# Side chains at the interface of a minibinder and a DUF1631 protein

The target was a DUF1631 family protein from Burkholderiales.

Target sequence: MTGLDPASQLAALIRVQVSSLRRRQATGPGIGRRQEPAPAAPAGSPDLATVVAQRIRSVARDDPQRERKAFRIFLETVLLSELGQELVGDPAFVLMVDHVQGQMESDPDLAKAAGDASRLLLKSADGAD

Starting minibinder sequence: SKDEIEEAISLLKLIYATYKIMLNILKDKDNPAYLVISKFLAATSKDEEEKEKKFEKLKKKFEKKIKKIEKELN

In silico complex, binder last:
């Protein structure tokens, strides 16, 4: 039994967010803001969003590069989930992530998407606080 | 909010782009990142035949993930 792939986890998250938005529009803004708590993923299958949010919390909130670091953490987490966790700390893996990140940042549509996604990742990490 | 939904869609697009970039790397021996992946697979394989099988399996894995996301995005 393997865990869900990152794309399926994100699609499910998007469906939950859409549902939640529709419910909040029906009941008025602000009611659901208070909290939180993202429930911990059940044992045996940690989801991508939980892992990424946990790692992002180690970046200082006032870091001027926090948004870009959040994007880097996301990218690393996706690639490790697909290629193998043993690549953690391998200098060659760092070079590969640099290459992928550079290709995304050189494409204006992907760079915009990276910024949008990074803000969501930061909200998710901060909301669990 | 609409901003949160848009941002989540952007995350899905980034995962999709990540997989497409990885597949392109695996198809291009001249890409510097190809050498990284090839070296990693060689280090975890007993011989060249096993390495090449793992390499092809990895390509098919990304092809499947890309097709699955395309179906989810319509």
């Amino acid at each position: 039994m393997t865990g869900l792939d990152p794309a399926s986890q994100l699609a499910a998250l998007i469906r939950v967010q859409v549902s939640s938005l529709r419910r909040r529009q029906a009941t008025g803004p602000g009611i659901g803001r208070r909290q939180e708590p993202a429930p911990a993923a059940p044992a045996g299958s940690p989801d991508l969003a939980t892992v990424v949010a946990q790692r992002i919390r180690s970046v200082a909130r006032d870091d001027p590069q926090r948004e870009r670091k959040a994007f880097r953490i996301f990218l690393e987490t996706v690639l490790l989930s697909e290629l193998g966790q043993e690549l953690v700390g391998d200098p060659a893996f760092v070079l590969m992530v640099d290459h992928v990140q550079g290709q995304m940042e050189s494409d204006p549509d992907l760079a915009k998407a990276a910024g949008d996604a990074s803000r969501l990742l930061l909200k998710s990490a901060d909301g669990a606080d | 909010s609409k901003d949160e939904i848009e941002e989540a869609i952007s995350l899905l697009k980034l995962i999709y782009a990540t997989y497409k970039i990885m597949l392109n790397i695996l198809k291009d021996k001249d890409n510097p990142a190809y050498l990284v992946i090839s070296k990693f697979l060689a280090a975890t394989s007993k011989d060249e035949e096993e390495k090449e099988k793992k390499f092809e399996k990895l390509k098919k894995k990304f092809e499947k993930k890309i097709k699955k996301i395309e179906k989810e995005l319509n």

All structures and outcomes here were computed, not measured, and real binding may differ.

## Helix 3 and the polar rim

The first variant changed the binder's A to K at position 33, K to L at position 61 and F to V at position 62. The predicted effect on binding was very unfavorable. Originally, binder A33 lay against target H99, K61 formed a salt bridge with target E82, and F62 covered target E82 and L83. The variant could not be placed reliably, so its contacts were unknown. The starting sequence remained the working design, which only an improvement could replace.

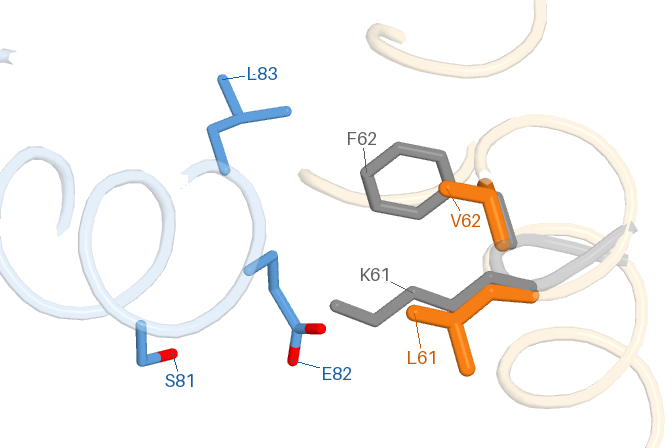
K to L at position 61 and F to V at position 62, overlaid on the earlier pose, with old side chains gray, new ones orange and target S81, E82 and L83 blue. Only one of the repeated predictions is pictured each time, with dashes for its possible hydrogen bonds; the description keeps to bonds found in a majority of the models.

With S to E at position 10, N to L at position 31 and K to E at position 65, the next variant looked like a step backward in the prediction. Binder K65 had paired with target D5 and E82; glutamate lost those salt bridges. Binder E10 approached the like-charged target D116, L31 gave up a hydrogen bond to target H99, and the pose shifted. Acids probably suited these acidic surroundings poorly.

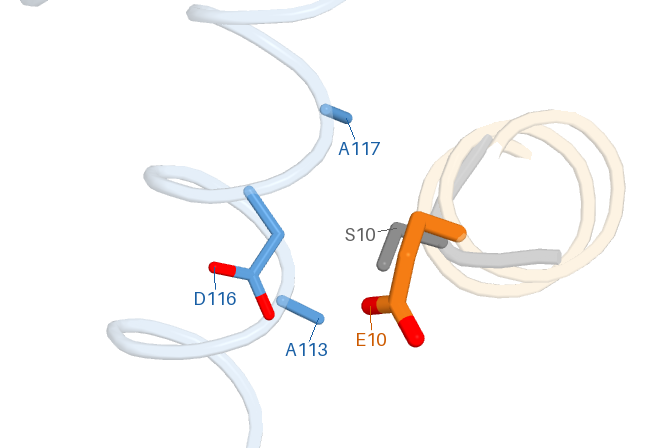
S to E at position 10 near target A113, D116 and A117, with the old binder overlaid on the new pose.

## Where helices 1 and 2 meet the target

Following E to Q at position 7, I to V at position 21 and F to Y at position 40, the binder was predicted to bind more strongly. Binder V21 kept isoleucine's contacts with target V100, Q103 and M104, while Y40 reached target A92 as well as L87. Binder Q7 lost a salt bridge to target K123, but S1 and E4 gained hydrogen bonds to target Q17. No change could be credited alone, and all three entered the working design.

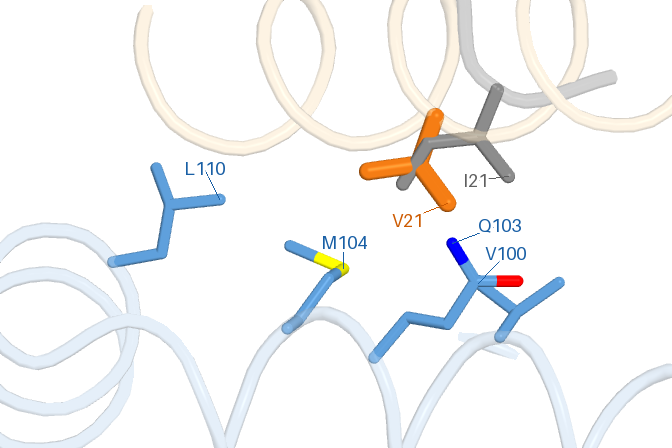
I to V at position 21, beside target V100, Q103 and M104.

Once I to Y at position 25, N to L at position 31 and A to L at position 33 were in the sequence, predicted affinity was lower. The hydrogen bond to target Q103 passed from binder N31 to Y25, and L33 added contact with target M96. Binder V21, however, lost target M104. These exchanges did not clearly explain the decline.

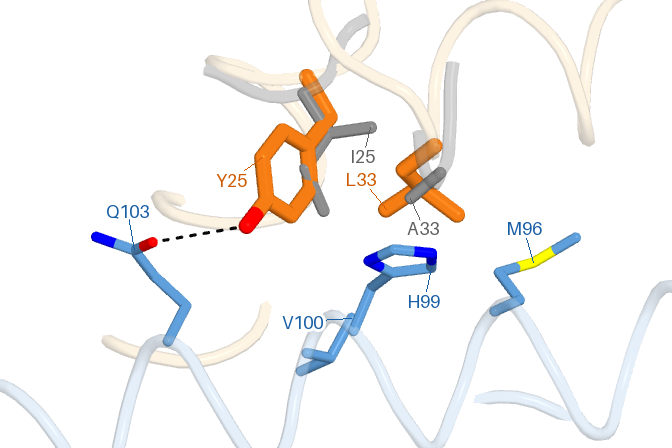
A to L at position 33 and I to Y at position 25, near target M96, H99 and Q103.

## The first half of helix 1

With L to T at position 11, K to H at position 61 and I to Y at position 69, predicted binding went down sharply. Binder L11 had nestled among target L10, A49, F74 and L121; the smaller, polar threonine met target I14 and A117 instead. Binder H61 hydrogen-bonded to target E82 without lysine's salt bridge, and Y69 only grazed the surface. Lost hydrophobic packing and lost charge pairing were both plausible causes.

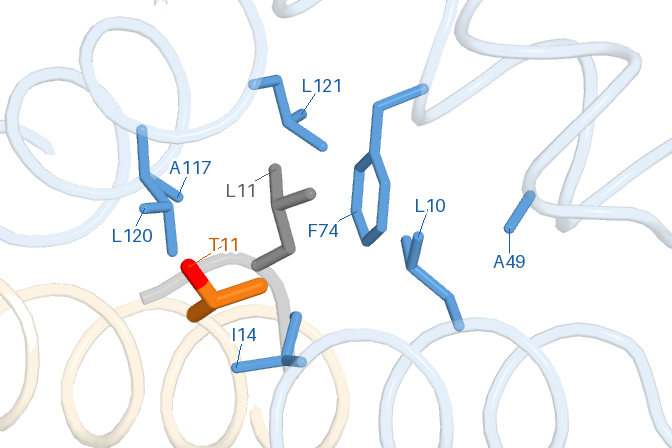
L to T at position 11, among target L10, I14, F74, A117 and L121.

For S to M at position 1, E to D at position 6 and I to A at position 15, the expected effect on binding was unfavorable. Binder I15 had filled the space among target P6, A7, L48, F74 and V78, where alanine probably left a cavity. Binder M1 traded a backbone hydrogen bond to target Q17 for contact with target R24. Position 6 had no lasting partner before or after.

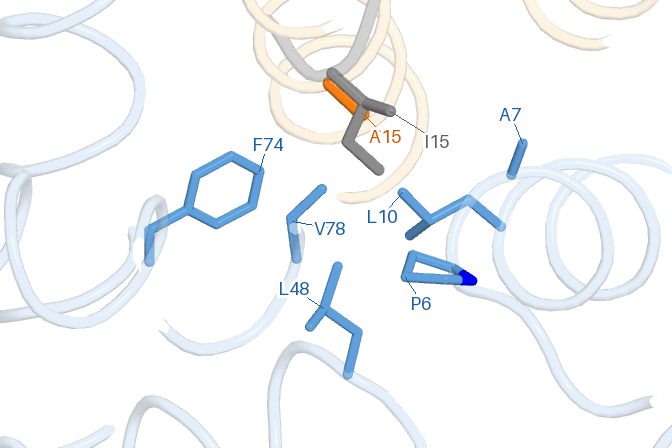
I to A at position 15, facing target P6, A7, L48, F74 and V78.

The variant with S to N at position 1, A to I at position 8 and S to M at position 10 looked like a setback for modelled binding. Binder I8 reached target L10, and M10 lay against target D116 and A117. Meanwhile, binder L11 lost target L10, and position 1 lost its hydrogen bond to target Q17. Larger side chains may have displaced useful contacts while making their own.

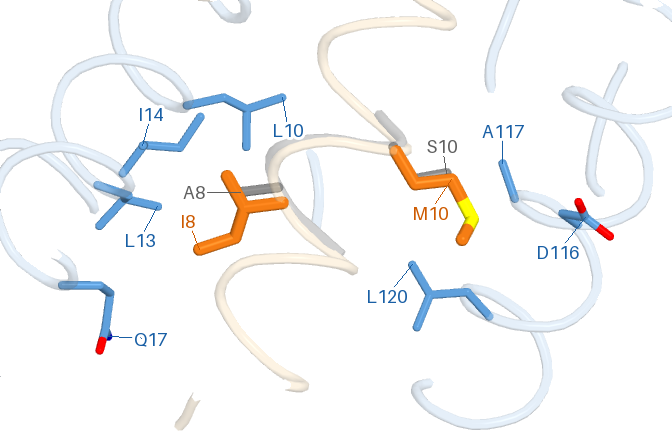
A to I at position 8 and S to M at position 10, near target L10, I14, D116 and A117.

After E to Q at position 4, S to H at position 10 and L to K at position 14, the binder was predicted to bind far more weakly. Binder K14 occupied leucine's site beside target F71 and F74, and its new hydrogen bond to target S118 probably could not repay the cost of burying a charge. Binder Q4 also lost the hydrogen bond to target Q17, while H10 leaned on target L120.

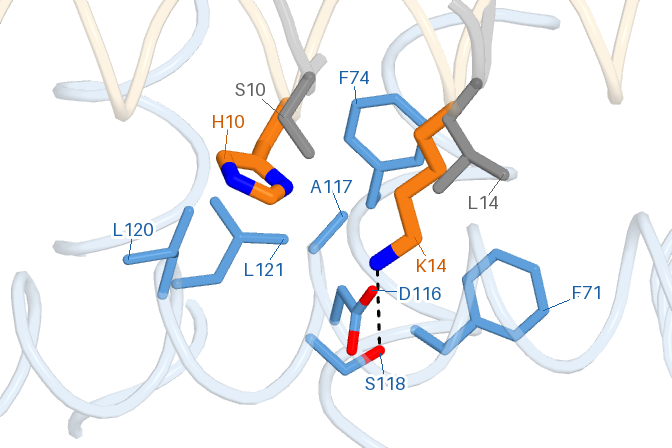
L to K at position 14 and S to H at position 10, near target F71, F74, S118 and L120.

## The middle of helix 1 and its flanks

Once T to I at position 18, V to L at position 36 and K to R at position 61 were in place, predicted affinity was higher. Binder T18 had touched target L75 and L79; isoleucine reached target F74, L75, V78 and M104, plausibly a better match for that nonpolar patch. Binder L36 kept valine's partners, R61 preserved the salt bridge to target E82, and Y40 gained a hydrogen bond to target E86. All three changes joined the working design.

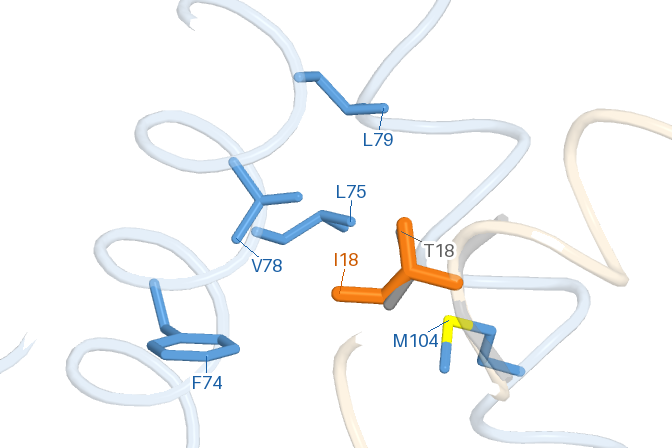
T to I at position 18, among target F74, L75, V78, L79 and M104.

With A to I at position 8, L to V at position 14 and E to L at position 72, computed binding fell steeply. Binder V14 still met target F71 and F74 but exchanged target A114 for A113, perhaps filling the site less well. Binder L72 lost the salt bridge to target R15. Binder I8 added target L10 and L13, while neighboring I9 lost target I14.

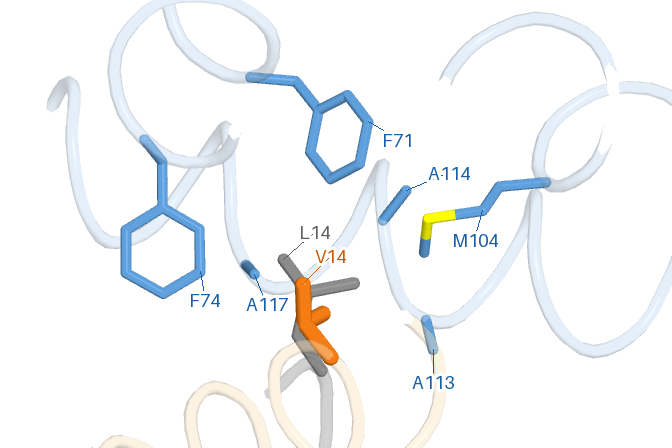
L to V at position 14, beside target F71, F74, A113 and A114.

For S to Y at position 10, I to L at position 18 and M to Y at position 22, the predicted effect on binding was strongly unfavorable. Binder position 18 exchanged target F74 for L79, and binder L14 lost target A117. Both tyrosines gained contacts, including target D116 for Y10 and target L83 and M96 for Y22. The contacts alone did not explain so large a drop.

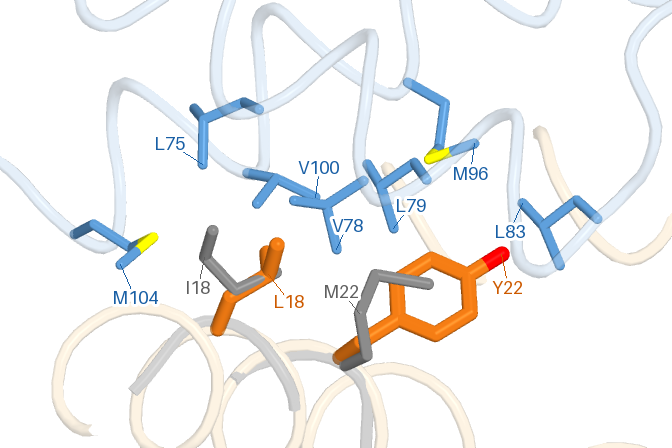
I to L at position 18 and M to Y at position 22, near target L75, V78, L79, L83 and M96.

The variant carrying D to S at position 3, A to I at position 8 and A to R at position 43 looked like a wash in the prediction. Binder I8 again reached target L10 and L13, the previously unengaged position 43 formed a salt bridge with target D90, and position 3 remained without a steady partner. Isoleucine at position 8 thus seemed tolerable, at least in this company. The changes were not kept.

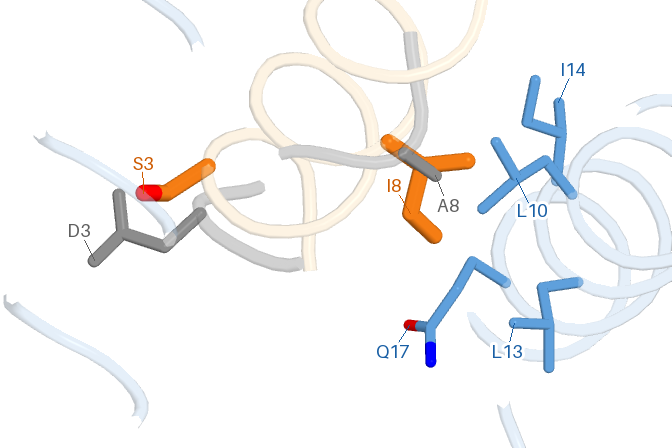
A to I at position 8 and D to S at position 3, with target L10, L13, I14 and Q17.

Following A to I at position 8, S to G at position 10 and L to V at position 14, the binder was expected to bind much more weakly. Binder I8 made the same contacts as in the preceding variant, G10 gave up serine's faint ones, and V14 again lost target A114. Suspicion fell on valine, although glycine can also destabilize a helix.

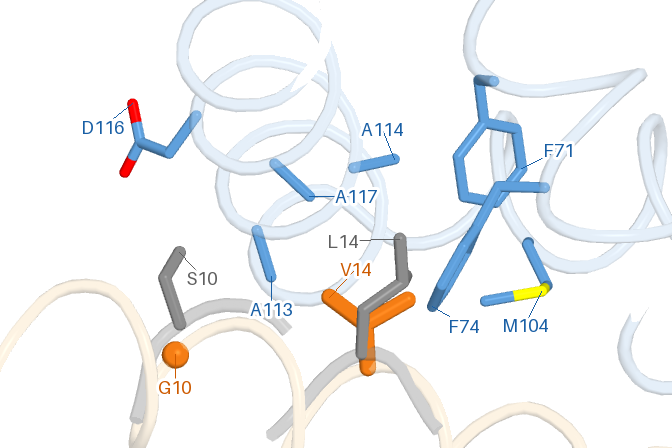
L to V at position 14 and S to G at position 10, near target F71, F74, A114 and A117.

## Helix 2 and the adjoining face of helix 1

Once M to I at position 22, L to V at position 36 and Y to F at position 40 were introduced, predicted affinity was essentially unchanged. Binder I22 retained target L79, and V36 lost target L95. Binder F40 traded the hydrogen bond to target E86 for contact with target A92 and F93. The working design stayed as it was, but these positions appeared to accept similar hydrophobic residues.

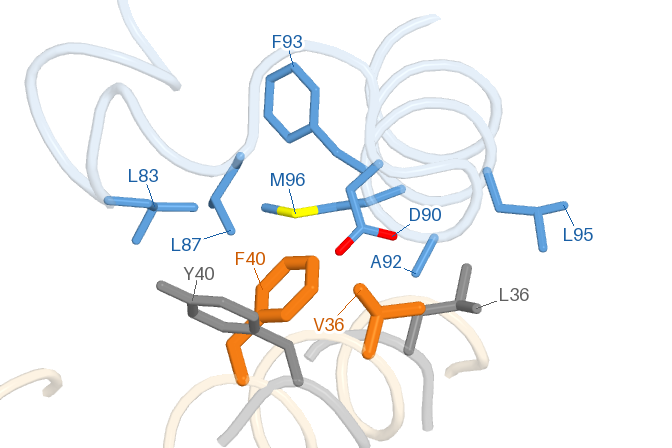
Y to F at position 40 and L to V at position 36, near target L87, A92, F93 and L95.

With I to F at position 15, A to Y at position 17 and I to Y at position 25, modelled binding went down. Binder F15 lost target P6, Y17 settled against target M104 and L110, and position 25 moved from target Q103 to M96, H99 and V100. Binder S1, E4 and I5 all lost their interactions with target Q17, suggesting that the added rings altered how helix 1 sat.

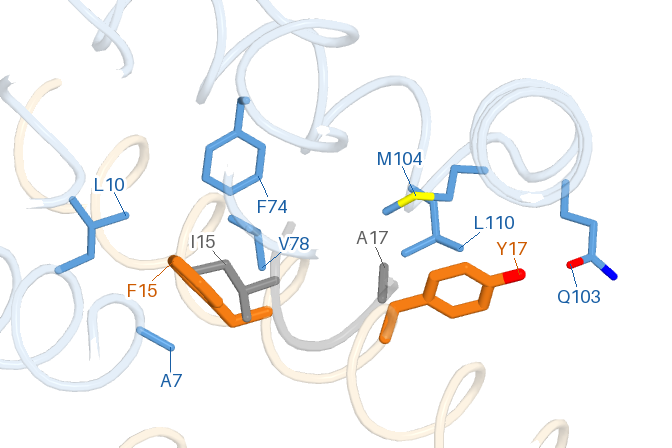
I to F at position 15 and A to Y at position 17, near target F74, V78, M104 and L110.

For I to T at position 18, V to I at position 21 and P to K at position 32, the computed effect on binding was very unfavorable. Binder T18 touched only target L79, abandoning target F74, L75, V78 and M104, which supported the case for isoleucine there. The cause was not isolated, however: binder K32 also lost proline's contact with target H99, while I21 added target V100 and Q103.

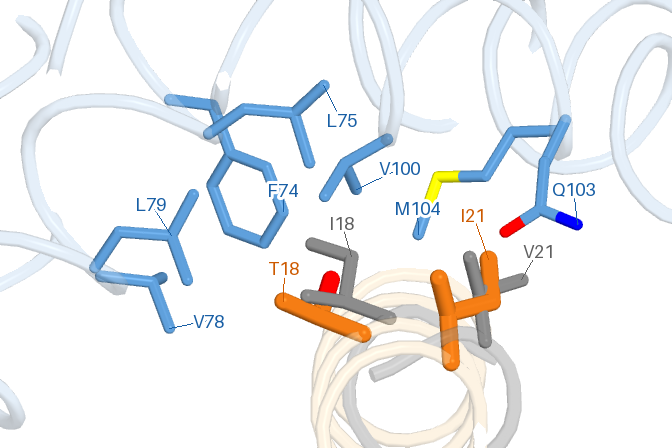
I to T at position 18 and V to I at position 21, near target F74, L79, Q103 and M104.

The variant with A to I at position 8, L to V at position 14 and K to E at position 68 looked like a large step backward for predicted binding. Binder E68 lost a hydrogen bond to target S8, I8 stayed against target I14, and the binder's N-terminal end lost interactions with target Q17. Binder V14 kept all of leucine's partners this time, so the earlier loss of target A114 could not fully explain why valine kept appearing in poor variants.

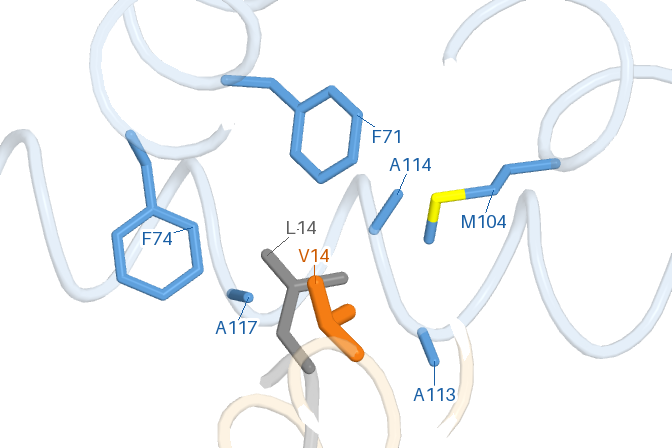
L to V at position 14, facing target F71, F74, A113, A114 and A117.

After M to E at position 22, Y to F at position 40 and F to A at position 62, the binder was predicted to bind more weakly. Binder E22 replaced contact with target L79 with a like-charge approach to target E82, and A62 lost phenylalanine's contact with that same glutamate. Binder F40 again lacked the hydrogen bond to target E86, but its earlier acceptance made the other two changes likelier causes.

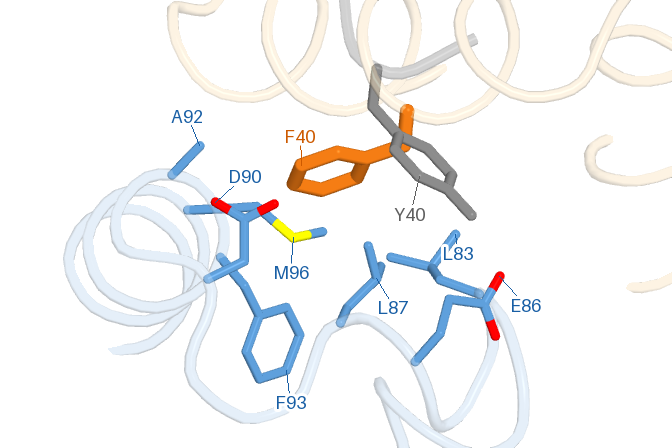
Y to F at position 40, among target L83, E86, L87, A92 and F93.

Once S to M at position 1, I to G at position 25 and L to G at position 36 were in the sequence, expected affinity was lower. Binder G25 lost target Q103, G36 only brushed target A92 and M96, and M1 lacked the backbone hydrogen bond to target Q17. The glycines probably cost both packing and helix stability.

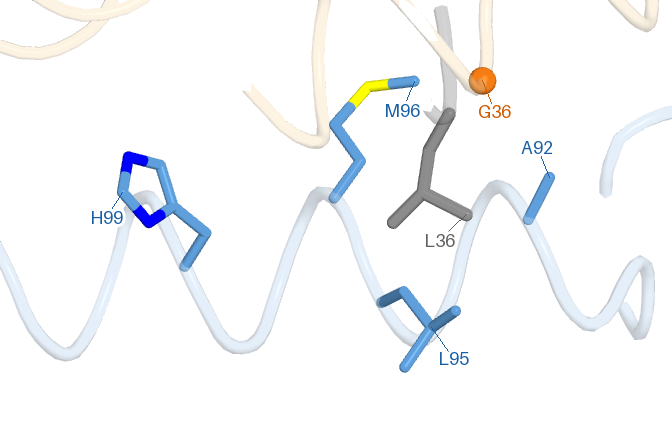
L to G at position 36, opposite target A92, L95, M96 and H99.

## The whole interface

The best design overall combined E to Q at position 7, T to I at position 18, I to V at position 21, V to L at position 36, F to Y at position 40 and K to R at position 61. It was predicted to bind far better than the starting binder, with a confidently modelled interface.

Final sequence: SKDEIEQAISLLKLIYAIYKVMLNILKDKDNPAYLLISKYLAATSKDEEEKEKKFEKLKKRFEKKIKKIEKELN

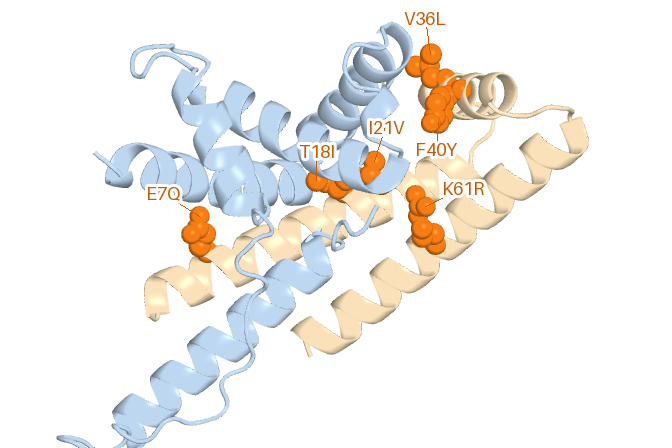
The final complex, with the target pale blue, the binder pale orange and side chains that differ from the start as orange spheres.

The predictions favored a hydrophobic stripe along binder helix 1, with L11, L14, I15 and I18 gathered around target F74. Medium-sized aliphatic side chains appeared to suit it best. Variants bringing smaller, polar, charged or aromatic residues into this stripe all fared worse, as did one with leucine at position 18, though always alongside other changes. Nearby binder positions seemed more permissive, accepting M or I at 22, L or V at 36, and Y or F at 40.

Around that core, the predictions favored positive side chains at binder positions 61 and 65 facing target E82, hydrogen bonds from binder S1 and E4 to target Q17, and retention of binder K68 and E72 opposite target S8 and R15. They argued against acids near target D5, E82 or D116, glycine within the contacting helices, and extra bulk that gained contacts at the expense of existing ones.